Designing a minibinder against an NlpE-like protein from Xanthomarina

Target sequence: MKHLLLILFTTFNLSLFAQTEKPVGTYEKVFNANNGDVMTWTITLNPDGTFLYRFYRNFQNGIPPEENFYSKGRWRSQKHLVFFSTTENDLDDTHTMNFTNTRARINSKSPRDKSDRIIKTSIVFYDSEISEVKGLELFKETN

Starting binder sequence: SIEERLKKAKKAKVIRNGNTLSAYIDEDGELLFEYNKDTKEFTLPKPYSPEIKIRMVKIVDKEELQ

Co-folded model of the target and the binder:
Amino acid sequence: MKHLLLILFTTFNLSLFAQTEKPVGTYEKVFNANNGDVMTWTITLNPDGTFLYRFYRNFQNGIPPEENFYSKGRWRSQKHLVFFSTTENDLDDTHTMNFTNTRARINSKSPRDKSDRIIKTSIVFYDSEISEVKGLELFKETN
Amino acid sequence: SIEERLKKAKKAKVIRNGNTLSAYIDEDGELLFEYNKDTKEFTLPKPYSPEIKIRMVKIVDKEELQ
């Protein structure tokens, strides 16, 4: 009896989390040039409220040519808005970018929109203290 | 200079020719890149600095590349 009630309560909670996890996922933007230059921006919003941001670049005239820039911390959402924070414990030699006061908007097709209009889900960082991040739009990967 | 115009630009101008898109700083500005919709590859007309490369890609609206 107790174990059956616990299983039912856990199952019910999992359904509620699935309905509220719209921002969760990986968003990216890719730039591949014929000369071999590469840029990739990625942000992953995890269900546990953590995030990982990566800007990867590989430039033929770079010194060094290949570089990575990381940030991590926590995210929270309110409707279509996403708010980021990076604490001192989130900073290390690899994760040097502080996302505190970075704010984004999730753009997606409304469930009520029955048109054949194709709208890819995206995240737009409309405010940030990091100039490279402010104004950046990344598109959600399937899966 | 291209750097000064890029720092002030908020959005590149995109001109479509079939599956090739050309992005300019403004209507009579310098070509930043061409984009092939089929291959999803960019063609750079010259060896830009890292700062210019990052900035020019950031000011291009993804929806205009479709």
């Amino acid at each position: 009896m107790k174990h059956l009630l616990l299983i039912l309560f856990t199952t019910f909670n999992l359904s509620l989390f699935a309905q509220t996890e719209k921002p969760v996922g990986t968003y990216e933007k890719v730039f591949n040039a014929n000369n071999g230059d590469v840029m990739t921006w990625t942000i992953t919003l995890n269900p546990d409220g953590t995030f990982l941001y990566r800007f990867y670049r590989n430039f033929q005239n770079g010194i060094p040519p290949e570089e990575n820039f990381y940030s991590k911390g926590r995210w929270r959402s309110q409707k279509h808005l996403v708010f980021f924070s990076t604490t001192e414990n989130d900073l290390d030699d690899t994760h040097t970018m502080n996302f505190t006061n970075t704010r984004a908007r999730i753009n997606s097709k409304s469930p009520r929109d029955k048109s054949d209009r194709i709208i890819k889900t995206s995240i737009v960082f409309y405010d940030s203290e990091i100039s490279e991040v402010k104004g950046l739009e990344l598109f959600k990967e399937t899966n | 200079s291209i750097e000064e115009r890029l720092k002030k630009a908020k959005k590149a101008k995109v001109i479509r020719n079939g599956n090739t898109l050309s992005a300019y700083i403004d209507e009579d500005g310098e070509l930043l890149f061409e984009y092939n919709k089929d291959t999803k590859e960019f063609t750079l007309p010259k060896p830009y600095s890292p700062e210019i490369k990052i900035r020019m890609v950031k000011i291009v609206d993804k929806e205009e590349l479709q």

All structures and effects on binding described here are computed predictions, not measurements.

1. What happens when the starting design, the first parent, takes the loop change L44M? Predicted affinity falls sharply. The binder's L44 rests against the target's A33, while the methionine version cannot be placed on the target with confidence. A longer, more flexible side chain may fit this spot poorly.

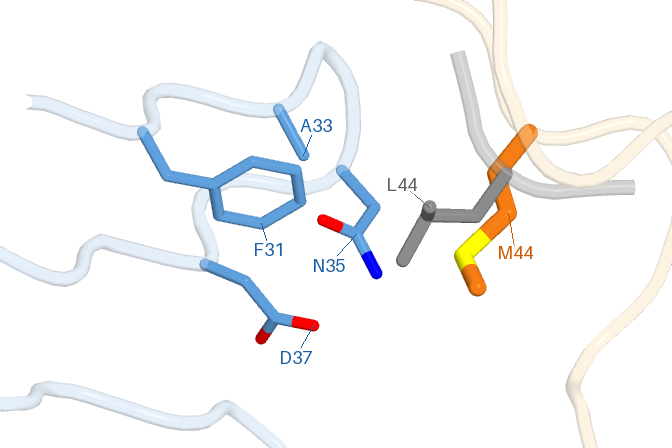
L44M is overlaid on the parent's pose near target F31, A33, N35 and D37, with the old side chain gray, the new one orange and target residues blue. Each close-up shows one of several predicted models, with close polar atoms joined by dashes; the description keeps to bonds found in a majority of the models.

2. How does V57R, in the binder's second helix, fare? It is a much poorer predicted binder. Valine nestles against target K29, F31 and W41, and with arginine no reliable binding arrangement emerges. A long, positive side chain probably suits neither the aromatic rings nor the nearby lysine.

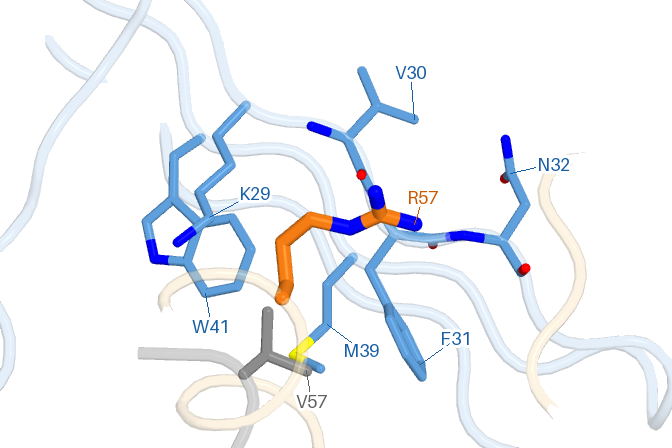
V57R is overlaid on the parent's pose beside target K29, F31 and W41.

3. What follows from pairing F42E in the fourth strand with K53L in the second helix? The candidate is predicted to bind worse, and its placement is uncertain. In the parent, F42 lies against target F31, N32 and A33 and forms backbone hydrogen bonds with N32 and N34. K53 touches target F59, forms a salt bridge with D37 and hydrogen-bonds to N61. Either change could be responsible.

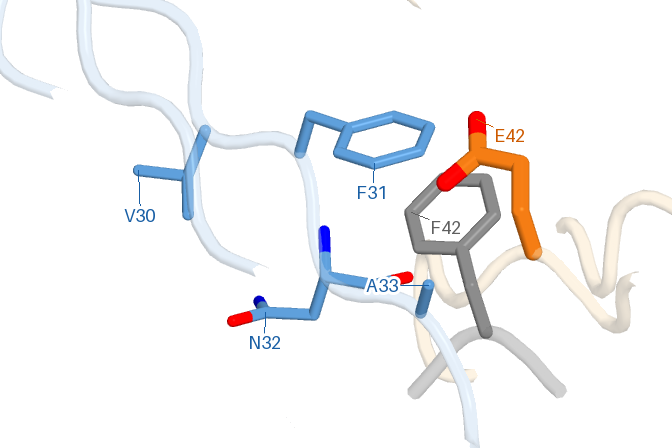
F42E is shown with target F31, N32 and A33.

4. What does the loop change Y48L do? It is predicted to impair binding, and leaves the docking in doubt. The binder's Y48 hydrogen-bonds to target N61 through its backbone, which leucine could also do, so the contacts do not explain the loss.

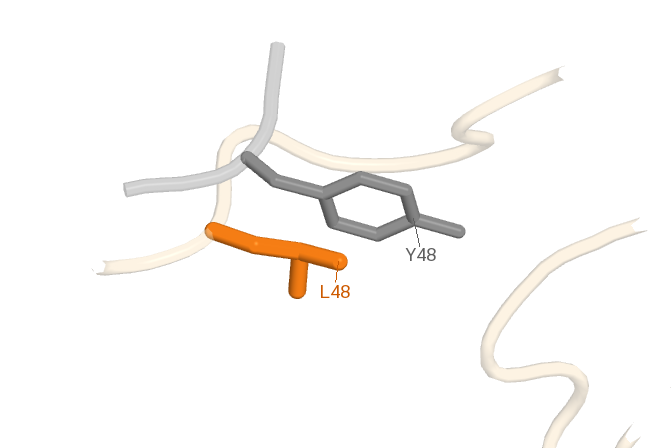
Y48L is shown with no target residue close enough to draw.

5. What about F42K on its own? The result is a large predicted loss, with no trustworthy model of the complex. Lysine keeps the backbone groups that pair with the target's strand but lacks the ring that covers target F31 and A33. That nonpolar packing probably helps hold the strands together.

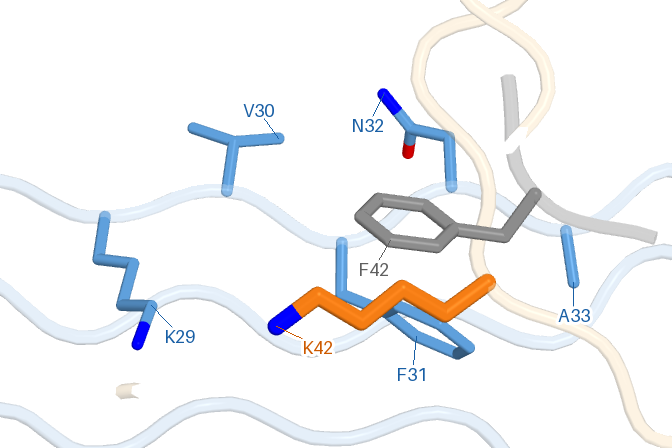
F42K is overlaid on the parent's pose near target F31, N32 and A33.

6. How does K53Y, in the second helix, compare with the parent? Predicted affinity rises greatly, and this candidate becomes the parent. Tyrosine gives up lysine's salt bridge to target D37 and hydrogen bond to N61. It still touches D37 and F59, hydrogen-bonds to D37, and now reaches target F31 and M39. The ring likely covers this greasy patch better while its hydroxyl serves the polar edge.

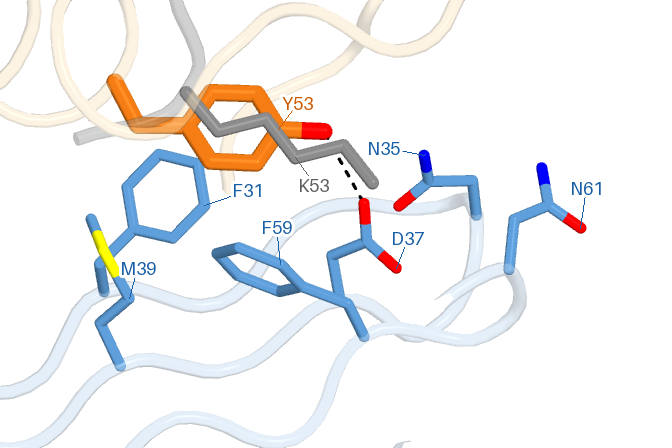
K53Y is shown among target F31, D37, M39, F59 and N61.

7. What is the effect of E41N in the fourth strand? Predicted binding is essentially unchanged, so the parent stays. Glutamate and asparagine both only graze target N32, which suggests that the charge here contributes little.

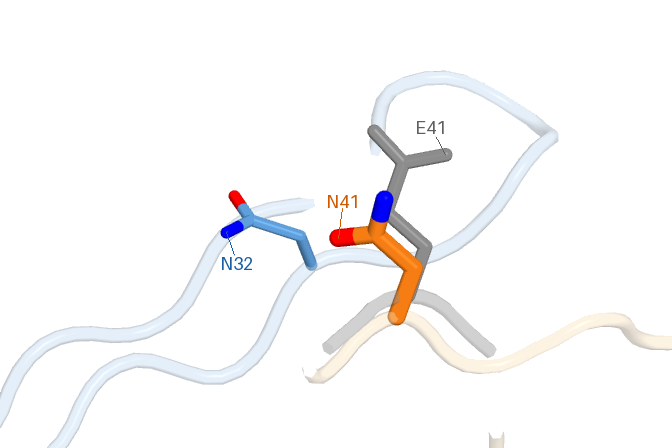
E41N is shown beside target N32.

8. What comes of Y53L in the second helix? This candidate is predicted to bind far worse. Leucine keeps the packing against target F31, M39 and F59 but loses all contact with D37, including the hydrogen bond. The binder's I54 gains contact with target W41, evidently too little to compensate. In this parent, the reach to D37 appears to matter.

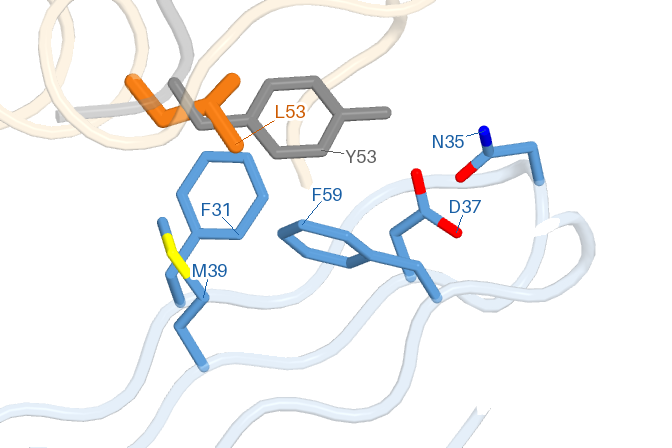
Y53L is shown with target F31, D37, M39 and F59.

9. How does K58Y, further along that helix, turn out? It is a poorer predicted binder. Lysine hydrogen-bonds to the backbone of target K134 and lies against G135, whereas tyrosine finds no lasting contact. Target W41 also trades contact with the binder's V57 for I54. A flexible amine seems better suited than a rigid ring to reaching this backbone.

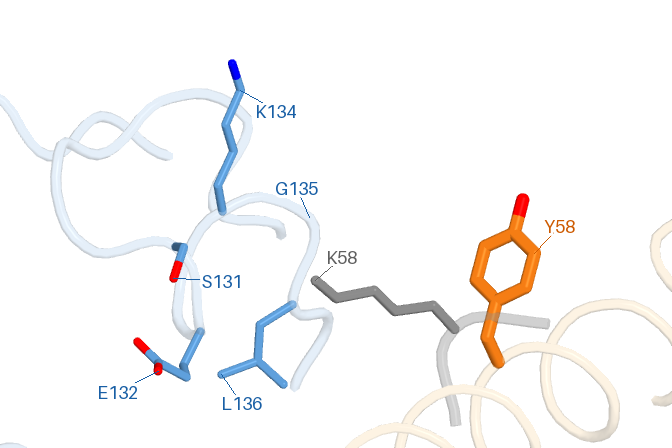
K58Y is shown near target S131, K134 and G135.

10. What happens when E41V in the fourth strand accompanies P50Q in the second helix? Together they give a predicted gain and form the new parent. Where glutamate only skimmed target N32, valine sits against N32, A33 and N34. Proline leaned on target R57 and F59, while glutamine lies against F55 and F59 and hydrogen-bonds to R57. The binder's V57 loses touch with target W41. Valine favors strands and glutamine adds polar bonding, so either change may help, and their shares cannot be separated.

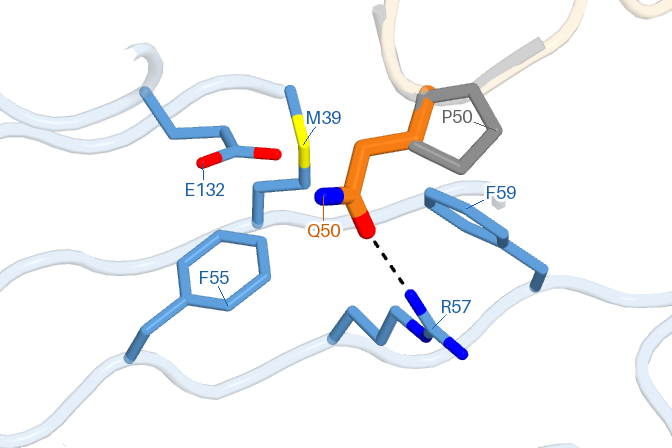
P50Q is shown with target F55, R57 and F59.

11. What does D61E, late in the second helix, change? Predicted affinity holds about level, and the parent is kept. Aspartate forms a salt bridge with target K29 while sitting near the like-charged E137. Glutamate keeps the bridge, packs against K29, L136 and E137, and hydrogen-bonds to the E137 backbone. The binder's V57 also regains target W41. More contacts do not necessarily bring a predicted gain.

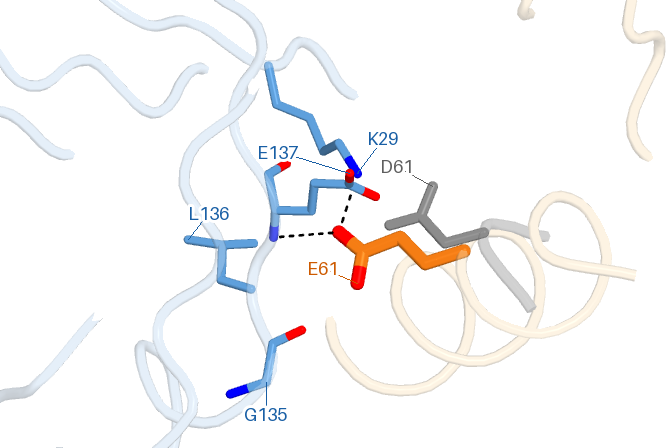
D61E is shown beside target K29, L136 and E137.

12. How does K8N, in the first helix, perform? It is a better predicted binder and takes over as the parent. Neither lysine nor asparagine makes sustained contact with the target, and elsewhere the binder's V41 merely loses touch with target N34. The contacts do not account for this gain.

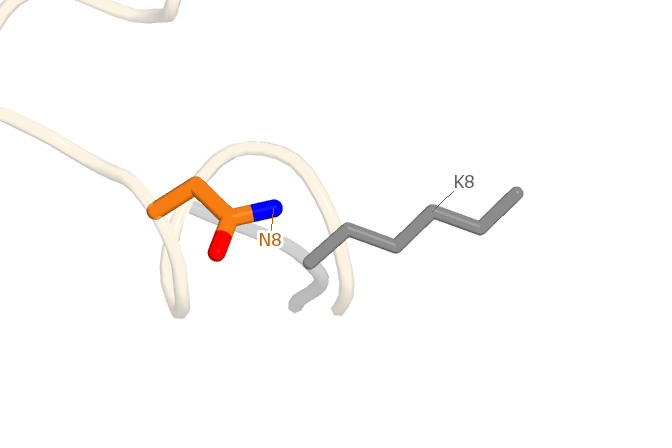
K8N is shown with the old binder overlaid on the new pose and no target residue near enough to draw.

13. What does Y53L do in this parent? Predicted binding scarcely moves, and tyrosine is retained. Leucine still touches target F31 and F59 but loses M39, D37 and tyrosine's hydrogen bonds to N35 and D37. The binder's K58 gains a hydrogen bond to the backbone of target E132. The same change brings a large predicted loss in candidate 8, so the changes adopted since then may make the binder less dependent on this tyrosine.

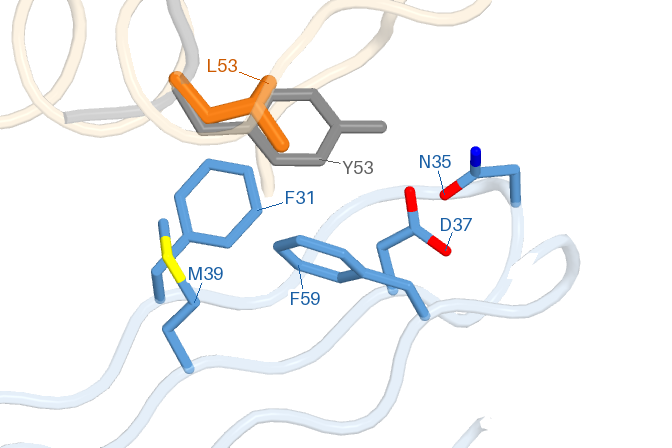
Y53L is shown among target F31, N35, D37, M39 and F59.

14. Where does F42Y, in the fourth strand, leave the design? It is predicted to bind about as well as the parent, which stays. Both rings rest on target F31 and A33, and the backbone hydrogen bonds to N32 and N34 persist. Alongside the charged replacements, this suggests that the ring matters and an added hydroxyl is simply tolerated.

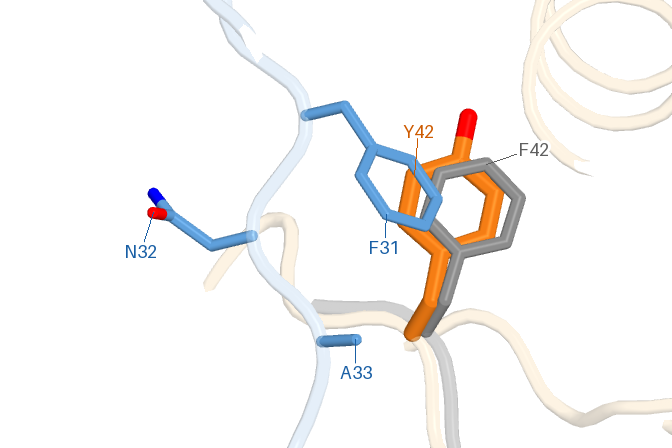
F42Y is shown next to target F31, N32 and A33.

15. What results from the loop change P47Q? There is no clear predicted gain or loss, and it is not carried forward. Proline brushes target N35 and N61, while glutamine hydrogen-bonds to D37. An exposed hydrogen bond competes with water, which may be why it adds little.

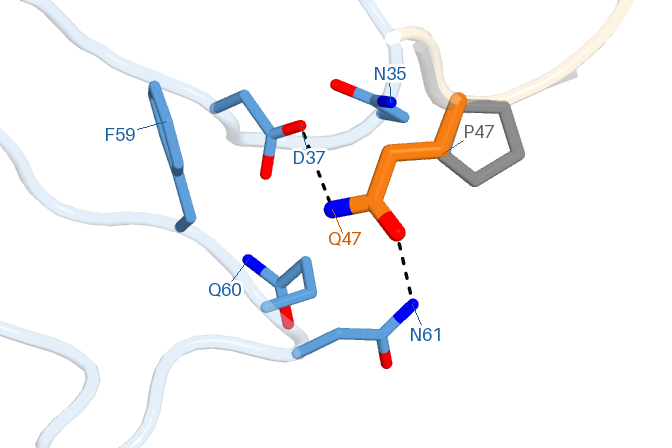
P47Q is shown near target N35, D37 and N61.

16. How does M56I, in the second helix, work out? Predicted affinity falls. Both side chains touch target F31, but the binder's I54 loses target W41, while its V41 regains target N34. Isoleucine branches close to the backbone and may seat the helix less well than flexible methionine.

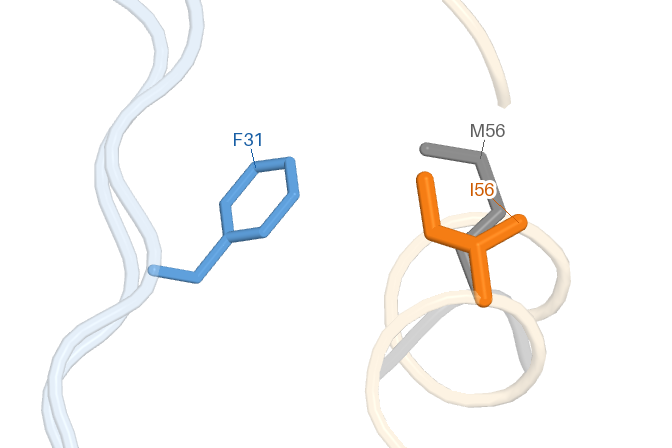
M56I is shown beside target F31.

17. What about V57F at the next position? The change is predicted to impair binding. Phenylalanine keeps valine's contacts with target K29 and F31 and adds V30 and W41. However, the binder's I54 loses target W41 and E132, and its K58 loses the hydrogen bond to the K134 backbone. The bulky ring may prop the helix away from the target, so both this and arginine point to limited room.

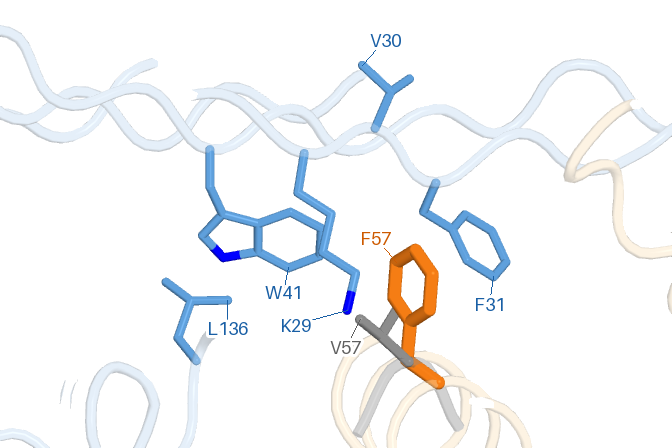
V57F is shown with target K29, V30, F31 and W41.

18. What happens when Q50M and Y53T are combined in the second helix? The candidate is a far poorer predicted binder. Methionine touches target F55 and R57 but loses F59 and the hydrogen bond to R57. Threonine keeps target F31 and M39 but loses F59 and the bonds to N35 and D37. The binder shifts, separating its F42 from target A33 and its I54 from W41, and breaking its L44 backbone bond to N34. Neither change can be blamed alone.

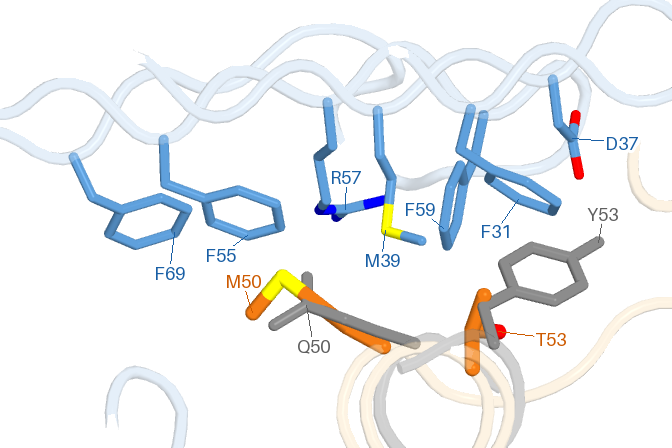
Q50M and Y53T are shown with target F31, D37, M39, F55, R57 and F59.

19. How does Q50L fare together with Y53L? This is a large predicted loss. The binder's L50 lies against target F55 and F59 without bonding to R57, and its L53 retains only F59. Its I54 loses target W41, although its K58 gains a bond to the E132 backbone. Since Y53L alone is tolerated in this parent, the cost likely comes from Q50L or from removing both polar anchors at once.

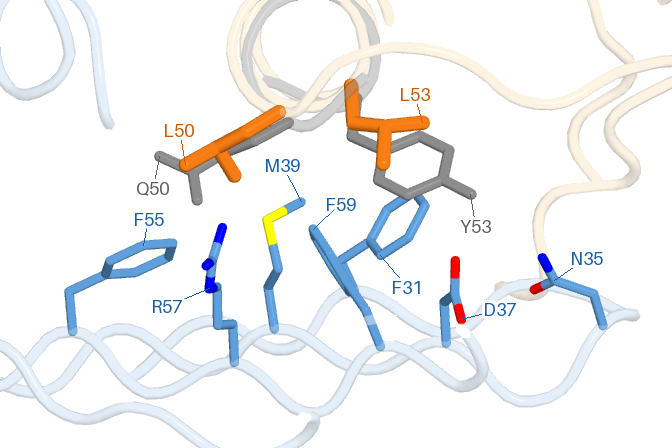
Q50L and Y53L are shown among target F31, N35, D37, F55, R57 and F59.

The best design overall is candidate 12, which carries K8N, E41V, P50Q and K53Y. It has a confidently modelled interface and is predicted to bind far better than the start.

Final binder sequence: SIEERLKNAKKAKVIRNGNTLSAYIDEDGELLFEYNKDTKVFTLPKPYSQEIYIRMVKIVDKEELQ

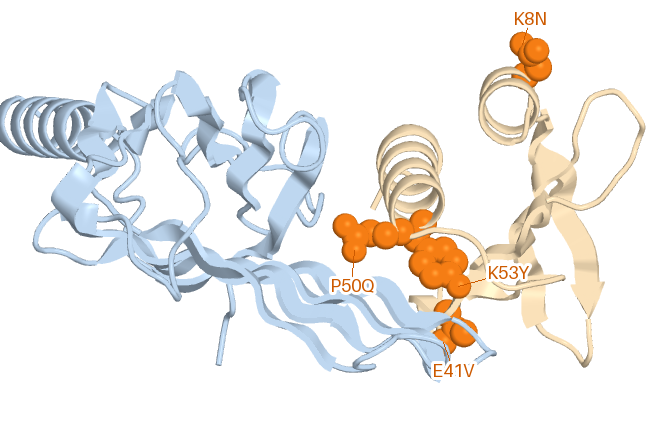
The final complex is shown with the target pale blue, the binder pale orange and the side chains that differ from the start as orange spheres.

For this target, the predictions favor a binder strand that pairs with target N32 and N34, alongside a helix covering F31, M39, W41 and F59. On the strand side, they favor an aromatic ring at binder position 42 and leucine at 44. In the helix, they favor tyrosine at 53, which combines packing with hydrogen bonds to target N35 and D37, although its importance depends on the rest of the binder. Glutamine at 50, bonding to target R57, is favored together with valine at 41.

The rest of the helix does best in the models with flexible methionine at 56, compact valine at 57 and lysine at 58 to reach the target's backbone. Isoleucine at 54 packs against target M39 and W41, and either acidic residue at 61 pairs with target K29. Away from the interface, asparagine at 8 is favored for reasons that remain unclear.

The predictions argue against charge at binder position 42, long or bulky residues at 57, leucine in place of Y48, and replacing both Q50 and Y53 with side chains that give up their hydrogen bonds. Extra contacts at one position are no guarantee of a predicted gain, especially when its neighbors lose theirs.